Engineer: The target is a predicted nucleic acid-binding protein with a PIN domain, from Bacteroidota.

Target sequence: MNDNVFLDTNILVYSYSFTEKDKQKIARKLIAESNSYISTQVIQELLNTLTKKFGINWDNAKNAARESLQNNSLFVNNEKTIIKACEIAQKYRYSFYDSLIISAAISCNCVMLCSEDLQHGQIIEGKLKIINPFF

Starting nanobody, numbered sequentially: QVQLVESGGGLVQAGGSLRLSCAASGSIFSDAYMGWYRQAPGKQRELVAAINDVGRTKYADSVKGRFTISRDNAKNTVYLQMNSLKPGDTAVYYCNLFRRSPRSIQDYWGQGTQVTVSS

This is the structural model for those sequences.
């Protein structure tokens, strides 16, 4: 009976890391034990990172995306999410793409957004707390 | 159920010091990440300092070098030593206990203690 938790792309990337074994363990445990959400943006960024940064072929990248979709609930970004992201970017001074991650987390009624790169401890709109799970 | 009780707030002149304490009831303190947040009127609540379960710390840029967070697991207490206080530090300060367990997120808040820094 867990509250909804949103995962930023870097959490998924760590769950497939061959070299960051401690972070991989933490990321995999978070996915397994949480009512976890990702967005269409997170899947797109995962695929880009796996293929461009780590050189993983499309068969393996596709399998990672499929597994991520099986293990997490998907939120499909829409026009409301995009406009809300602009408001978040203006108010909190995040980049647009980081604000779109935050916007999706709010749209999923998440209480926590897990990310290594966003500001740990920040509270968005009085209801979403950004947490670095590796802290 | 965890209760957090802050103490140590008050009125102080600029340049002065205060030490905040937050005593936690319950048995989950040693595994918890502890934090101090503050909220000024009309502003959003912001993280001031955090300390994880092994003693690593983080600070807001506005307080680095002036504030020190610490914890005493034997007393279930977290502290915020605030030095070189500025009028901009005036706020209600809240203690936060955050703990992940396999099945839950435990996020507890104190009632807050007022800190007022006069110029």
């Amino acid at each position: 009976m867990n509250d909804n938790v949103f995962l930023d792309t870097n959490i998924l990337v760590y769950s497939y890391s061959f070299t960051e074994k401690d972070k991989q363990k933490i990321a995999r445990k978070l996915i397994a034990e949480s009512n976890s959400y990702i967005s269409t943006q997170v899947i797109q960024e995962l695929l880009n990172t796996l293929t461009k940064k780590f050189g993983i072929n499309w068969d393996n990248a596709k399998n990672a995306a499929r597994e991520s979709l099986q293990n997490n609930s998907l939120f499909v970004n829409n026009e409301k999410t995009i406009i809300k992201a602009c408001e978040i970017a203006q108010k909190y001074r995040y980049s647009f793409y980081d604000s779109l991650i935050i916007s999706a987390a709010i749209s999923c009624n998440c209480v926590m957004l897990c990310s290594e790169d966003l500001q740990h401890g920040q509270i968005i709109e009085g209801k979403l707390k950004i947490i670095n799970p590796f802290f | 159920q965890v209760q957090l009780v802050e103490s140590g707030g008050g009125l102080v002149q600029a340049g002065g010091s205060l030490r905040l304490s937050c005593a936690a009831s319950g048995s989950i303190f040693s595994d918890a990440y502890m934090g101090w947040y503050r909220q000024a009127p009309g502003k959003q609540r912001e993280l001031v300092a955090a300390i994880n379960d092994v003693g690593r710390t983080k600070y807001a840029d506005s307080v680095k070098g002036r504030f020190t967070i610490s914890r005493d697991n034997a007393k279930n207490t977290v502290y915020l030593q605030m030095n070189s206080l500025k009028p901009g530090d005036t706020a209600v300060y809240y203690c936060n206990l955050f703990r992940r367990s396999p099945r839950s997120i435990q996020d507890y808040w104190g009632q807050g203690t007022q800190v007022t820094v006069s110029s």

Analyst: All structures and binding outcomes here are computed predictions, not measurements.

Engineer: The first mutant has T to I at position 57 in CDR2 and N to Q at position 96 in CDR3. T57 grazes target F135, and N96 hydrogen-bonds to target K129. Is it a stronger or weaker candidate?

Analyst: Weaker, the prediction says, so the start remains the working design. No reliable pose emerges. Glutamine's extra length may misplace the amide, but either substitution could be responsible.

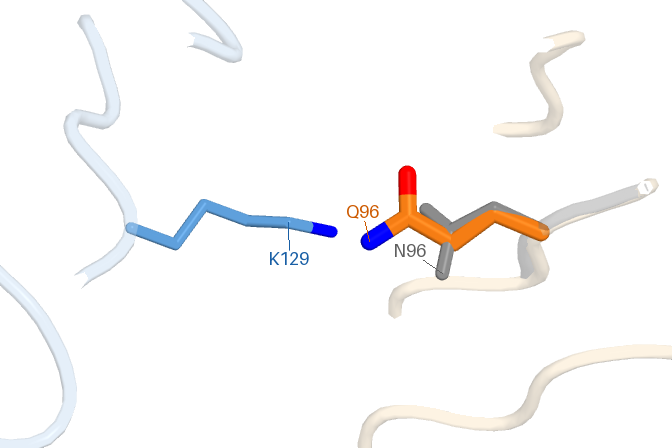
N to Q at position 96, overlaid on the earlier pose near target K129, with the old side chain gray, the new one orange and target residues blue. These views use one predicted model apiece and draw its polar contacts as dashes; the discussion ignores those that don't recur across predictions.

Engineer: Take R to F at position 56 in CDR2 with D to E at position 107 in CDR3. R56 brushes target F134 and F135, while D107 forms a salt bridge with target K129. Does it bind more or less avidly?

Analyst: Less avidly, as modelled, and its placement is uncertain. Glutamate keeps the charge but may have the wrong reach, though losing the arginine could also matter.

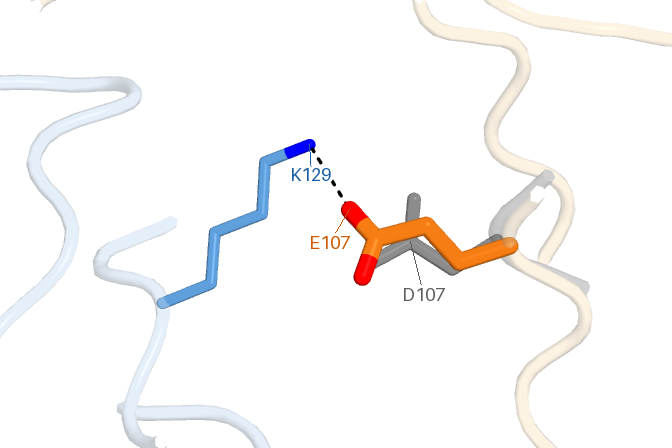
D to E at position 107, with target K129.

Engineer: I only have budget for better binders. Does D to G at position 107, replacing that salt-bridging aspartate, qualify?

Analyst: It doesn't; predicted binding drops, with no dependable pose. This lone substitution suggests the charge pairing with target K129 matters, although glycine may also loosen the loop.

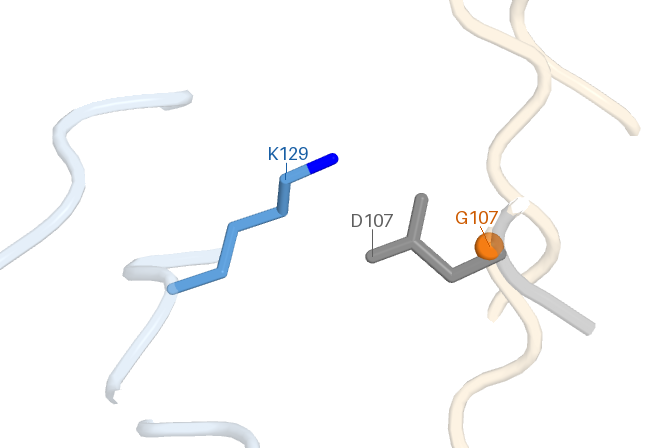
D to G at position 107, overlaid on the earlier pose beside target K129.

Engineer: Rank N to F at position 96 plus P to T at position 102 against the working design. N96 bonds to target K129, and P102, in CDR3, skims target E33.

Analyst: The working design is predicted to bind more strongly, and the mutant finds no convincing pose. Phenylalanine cannot make that hydrogen bond, but its effect can't be separated from the threonine's.

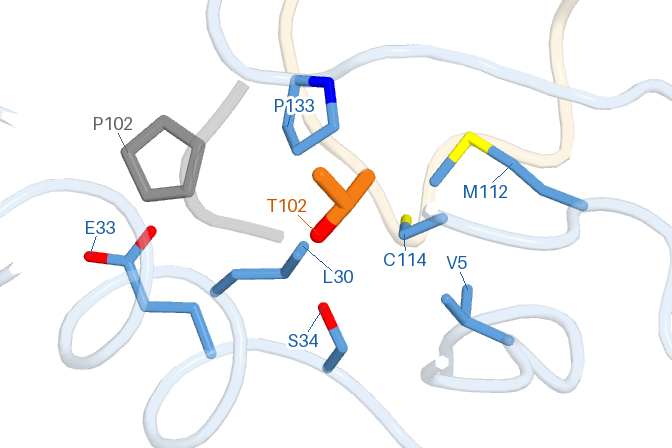
P to T at position 102, overlaid on the earlier pose with target V5, L30, E33, S34 and M112.

Engineer: In CDR3, R100 lightly touches target L30 and M112, and R103 lightly touches target N2. Would R to V at position 100 with R to H at position 103 be stronger or weaker?

Analyst: Weaker, by the prediction. Without a trustworthy pose, those faint original contacts don't explain why.

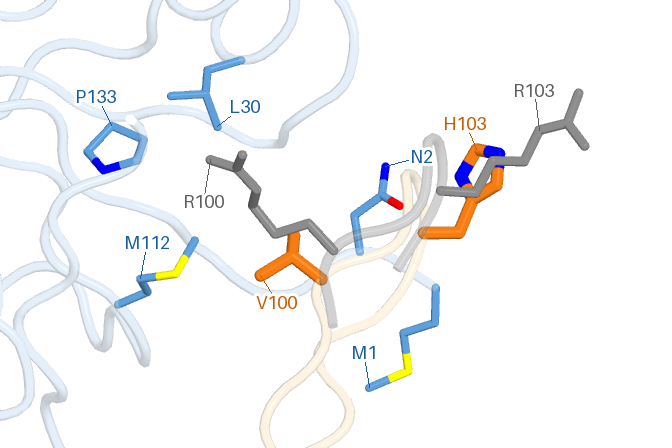
R to V at position 100 and R to H at position 103, near target N2, L30 and M112.

Engineer: F98, in CDR3, rests against target M112 and I131. After F to I at position 98, is binding more or less avid?

Analyst: Less avid, as computed, and the pose is unresolved. Isoleucine is still hydrophobic, so the ring's size and flat shape probably matter for covering these strand residues.

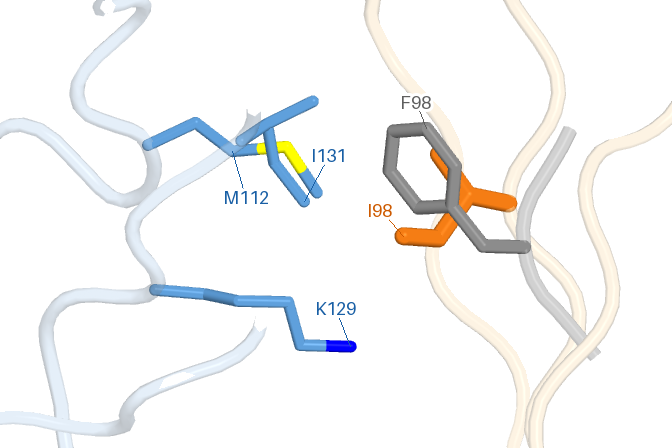
F to I at position 98, with target M112, K129 and I131.

Engineer: Does R to L at position 56 with D to P at position 107 earn a place in the budget? R56 borders target F134 and F135, and D107 pairs with target K129.

Analyst: It doesn't; expected binding falls, and no pose is credible. Proline removes the charge and constrains the backbone. That fits the glycine result, though the leucine may contribute.

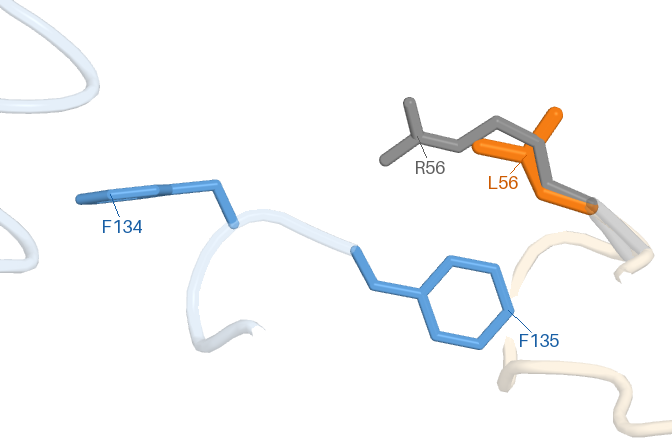
R to L at position 56, overlaid on the earlier pose near target F134 and F135.

Engineer: How does R to Y at position 100 rank against the working design? The arginine makes only glancing contact with target L30 and M112.

Analyst: The mutant is predicted to be stronger and becomes the working design. Y100 packs against both residues and hydrogen-bonds to target S34. A ring tipped with a hydroxyl seems to suit this hydrophobic patch with its polar edge. Binder Y33, R56 and P102 also settle against target H120, F135 and E33, respectively.

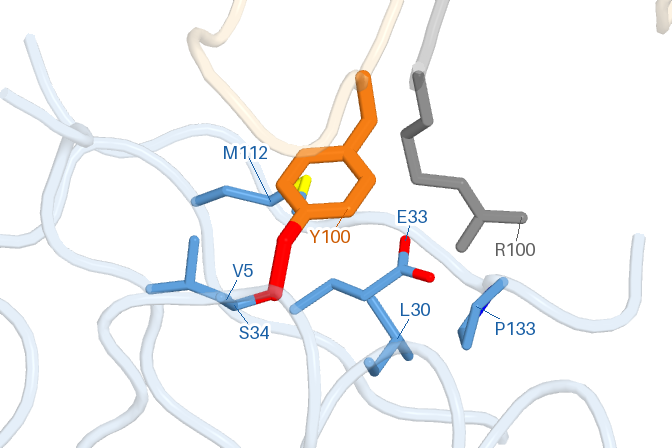
R to Y at position 100, with target V5, L30, S34 and M112.

Engineer: Consider K to L at position 58 in CDR2 with P to R at position 102. K58 now lies against target H120 and F135, and P102 against target E33. Stronger or weaker?

Analyst: Much stronger in the prediction, so both substitutions enter the working design. L58 keeps the same partners, and leucine may suit their rings better than a charged lysine. R102 only grazes target M1. Binder Y100 gains packing with target V5 and S34 and a hydrogen bond to the target D3 backbone, while binder I105 leaves target M112. Neither substitution can be credited alone.

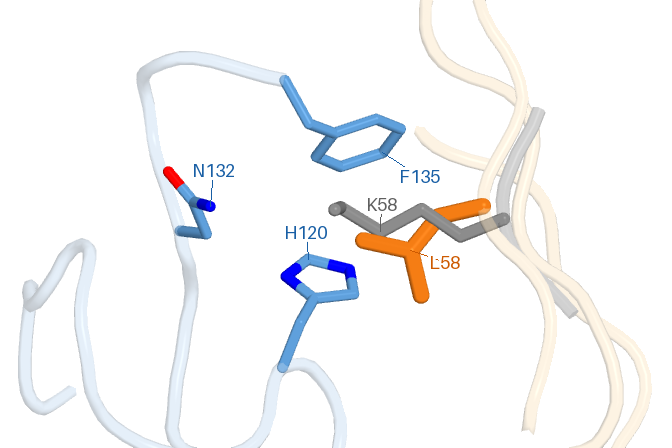
K to L at position 58, with target H120, N132 and F135.

Engineer: T57 sits at the fringe of target F135. Does T to V at position 57 make binding more or less avid?

Analyst: Apparently neither; predicted binding is about the same, and the working design keeps threonine. Valine is similar in shape and contacts F135 just as faintly, so the hydroxyl seems to add little.

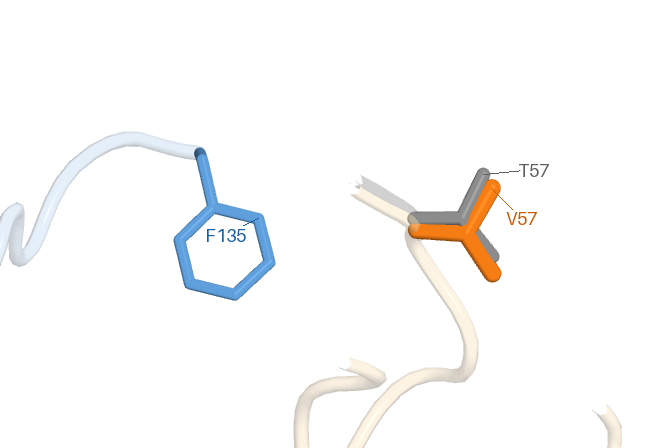
T to V at position 57, beside target F135.

Engineer: Y100 bonds to the target D3 backbone and packs against target V5, S34 and M112. Is Y to D at position 100 worth funding?

Analyst: No; predicted binding falls sharply. D100 merely brushes target L30 and M112, and binder R103 loses its hold on target N2 and D3. A short, charged side chain probably cannot cover this hydrophobic surface.

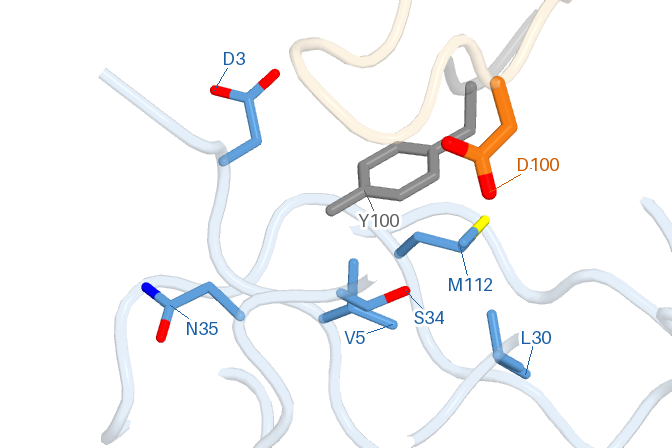
Y to D at position 100, with target D3, V5, L30, S34 and M112.

Engineer: Rank Y to I at position 100, replacing the same tyrosine contacts, against the working design.

Analyst: The working design is far stronger in the prediction. I100 retains only target M112, and binder R103 again releases target N2 and D3. Hydrophobicity alone seems insufficient without tyrosine's reach and hydroxyl.

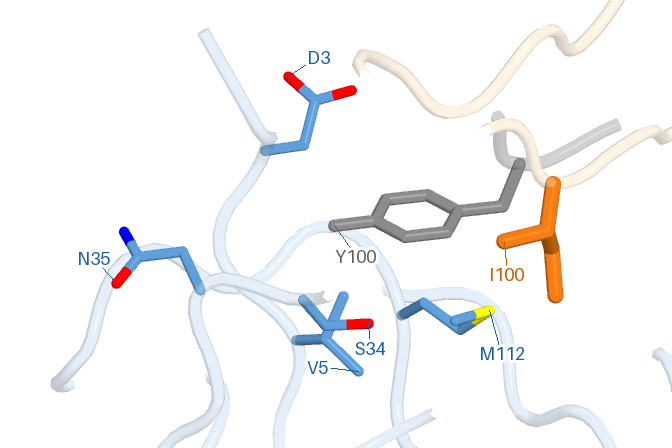
Y to I at position 100, with target D3, V5, S34 and M112.

Engineer: And Y to R at position 100, putting the starting residue in that tyrosine's place: stronger or weaker?

Analyst: Much weaker, as modelled. R100 packs only against target M112. Binder R102 gains a salt bridge with target E33, but binder Y33 and R56 lose packing with target H120 and F135. Length apparently cannot substitute for the hydroxyl-bearing ring.

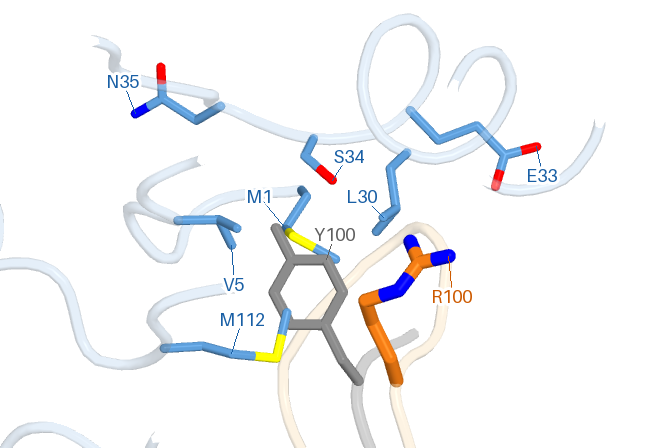
Y to R at position 100, with target V5, L30, E33, S34 and M112.

Engineer: Take Y to E at position 33 in CDR1 with S to K at position 104 in CDR3. Y33 leans on target H120 and F135, and S104 skims target M1 and D3. More or less avid?

Analyst: More avid, the prediction says, and both substitutions join the working design. Binder E33 hydrogen-bonds to H120 while still packing against F135, and K104 hydrogen-bonds to the M1 backbone. Binder Y100 swaps its bond to the target D3 backbone for one to target S34, and binder I105 regains target M112. The new polar contacts plausibly help, but their shares are unknown.

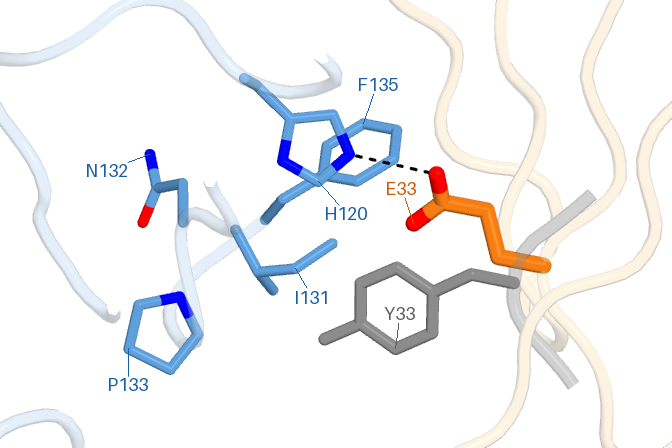
Y to E at position 33, with target H120, P133 and F135.

Engineer: Does E to D at position 33 qualify for the budget? That glutamate bonds to target H120 and rests on target F135.

Analyst: It doesn't; computed binding goes down. D33 holds no lasting contact with the target. The charge is unchanged, so aspartate is probably just too short.

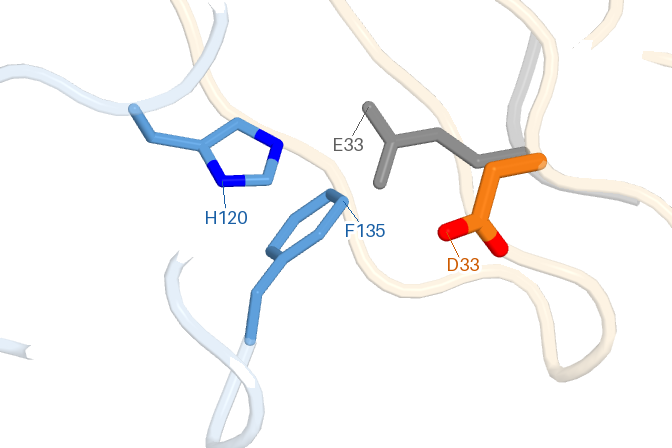
E to D at position 33, with target H120 and F135.

Engineer: Rank F to L at position 98 plus Y to L at position 100 against the working design. F98 covers target M112, K129 and I131. Y100 packs against target V5 and M112 and bonds to target S34.

Analyst: The working design is predicted to bind far more strongly. L98 keeps only I131 and L100 only M112, while binder R103 and I105 lose their backbone bonds to target D3. The blame can't be divided, but the earlier isoleucine mutants suggest both rings matter.

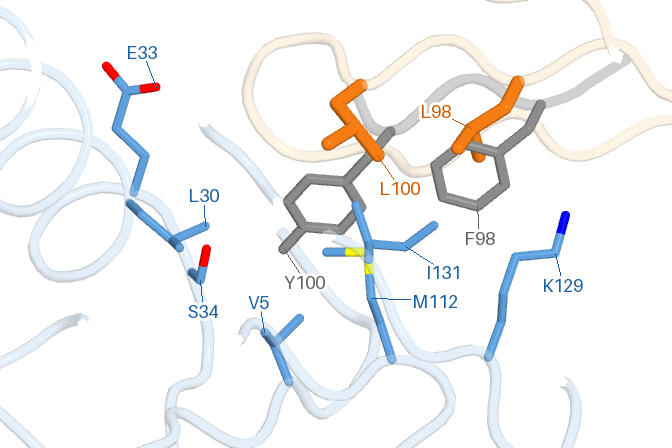
F to L at position 98 and Y to L at position 100, with target V5, S34, M112, K129 and I131.

Engineer: I105, in CDR3, packs against target V111 and M112, and its backbone bonds to target D3. Would I to V at position 105 be stronger or weaker?

Analyst: Stronger, as predicted, so valine is carried forward. V105 keeps those contacts and also packs against D3. The smaller side chain may let the loop sit closer.

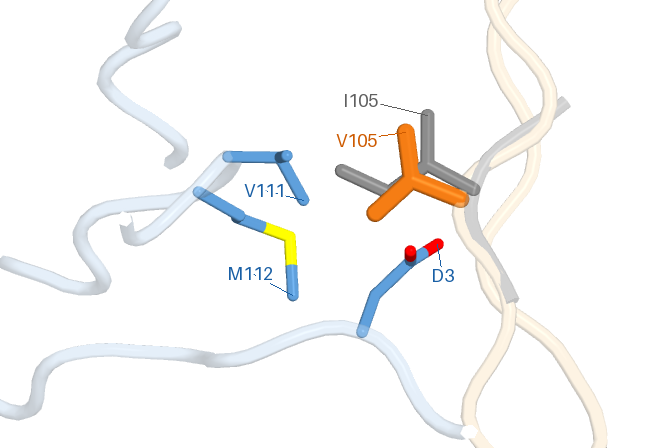
I to V at position 105, with target D3, V111 and M112.

Engineer: Which design is best overall?

Analyst: That last mutant, with E33, L58, Y100, R102, K104 and V105. It has a confidently modelled interface and is predicted to bind far better than the start.

Final sequence: QVQLVESGGGLVQAGGSLRLSCAASGSIFSDAEMGWYRQAPGKQRELVAAINDVGRTLYADSVKGRFTISRDNAKNTVYLQMNSLKPGDTAVYYCNLFRYSRRKVQDYWGQGTQVTVSS

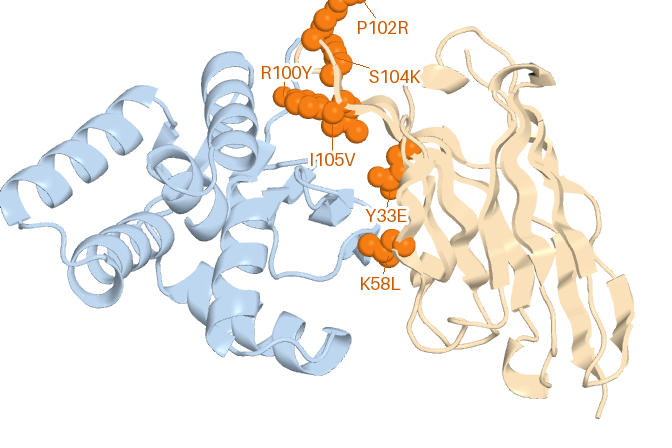
The final complex, with the target pale blue, the binder pale orange and side chains that differ from the start as orange spheres.

Engineer: What does this target want from a binder?

Analyst: The predictions favor aromatic rings in CDR3 around target M112: phenylalanine at 98, and tyrosine at 100, whose hydroxyl reaches target S34. They favor keeping binder D107 and, less certainly, N96 as partners for target K129. Binder residues 103 to 105 hold the target's N-terminus through hydrogen bonds involving the backbone, with compact valine preferred at 105.

Around target H120 and F135, they favor the long glutamate at binder position 33 and leucine at 58, though each arrived with another substitution. Binder A50, N52 and R56 also meet F135. Framework Y37, L47 and W109 cover target H120, G121 and I123, but their alternatives are untested.

The predictions argue against aliphatic replacements for either CDR3 ring, charged residues at 100, shortening the acid at 33, and removing the acid at 107.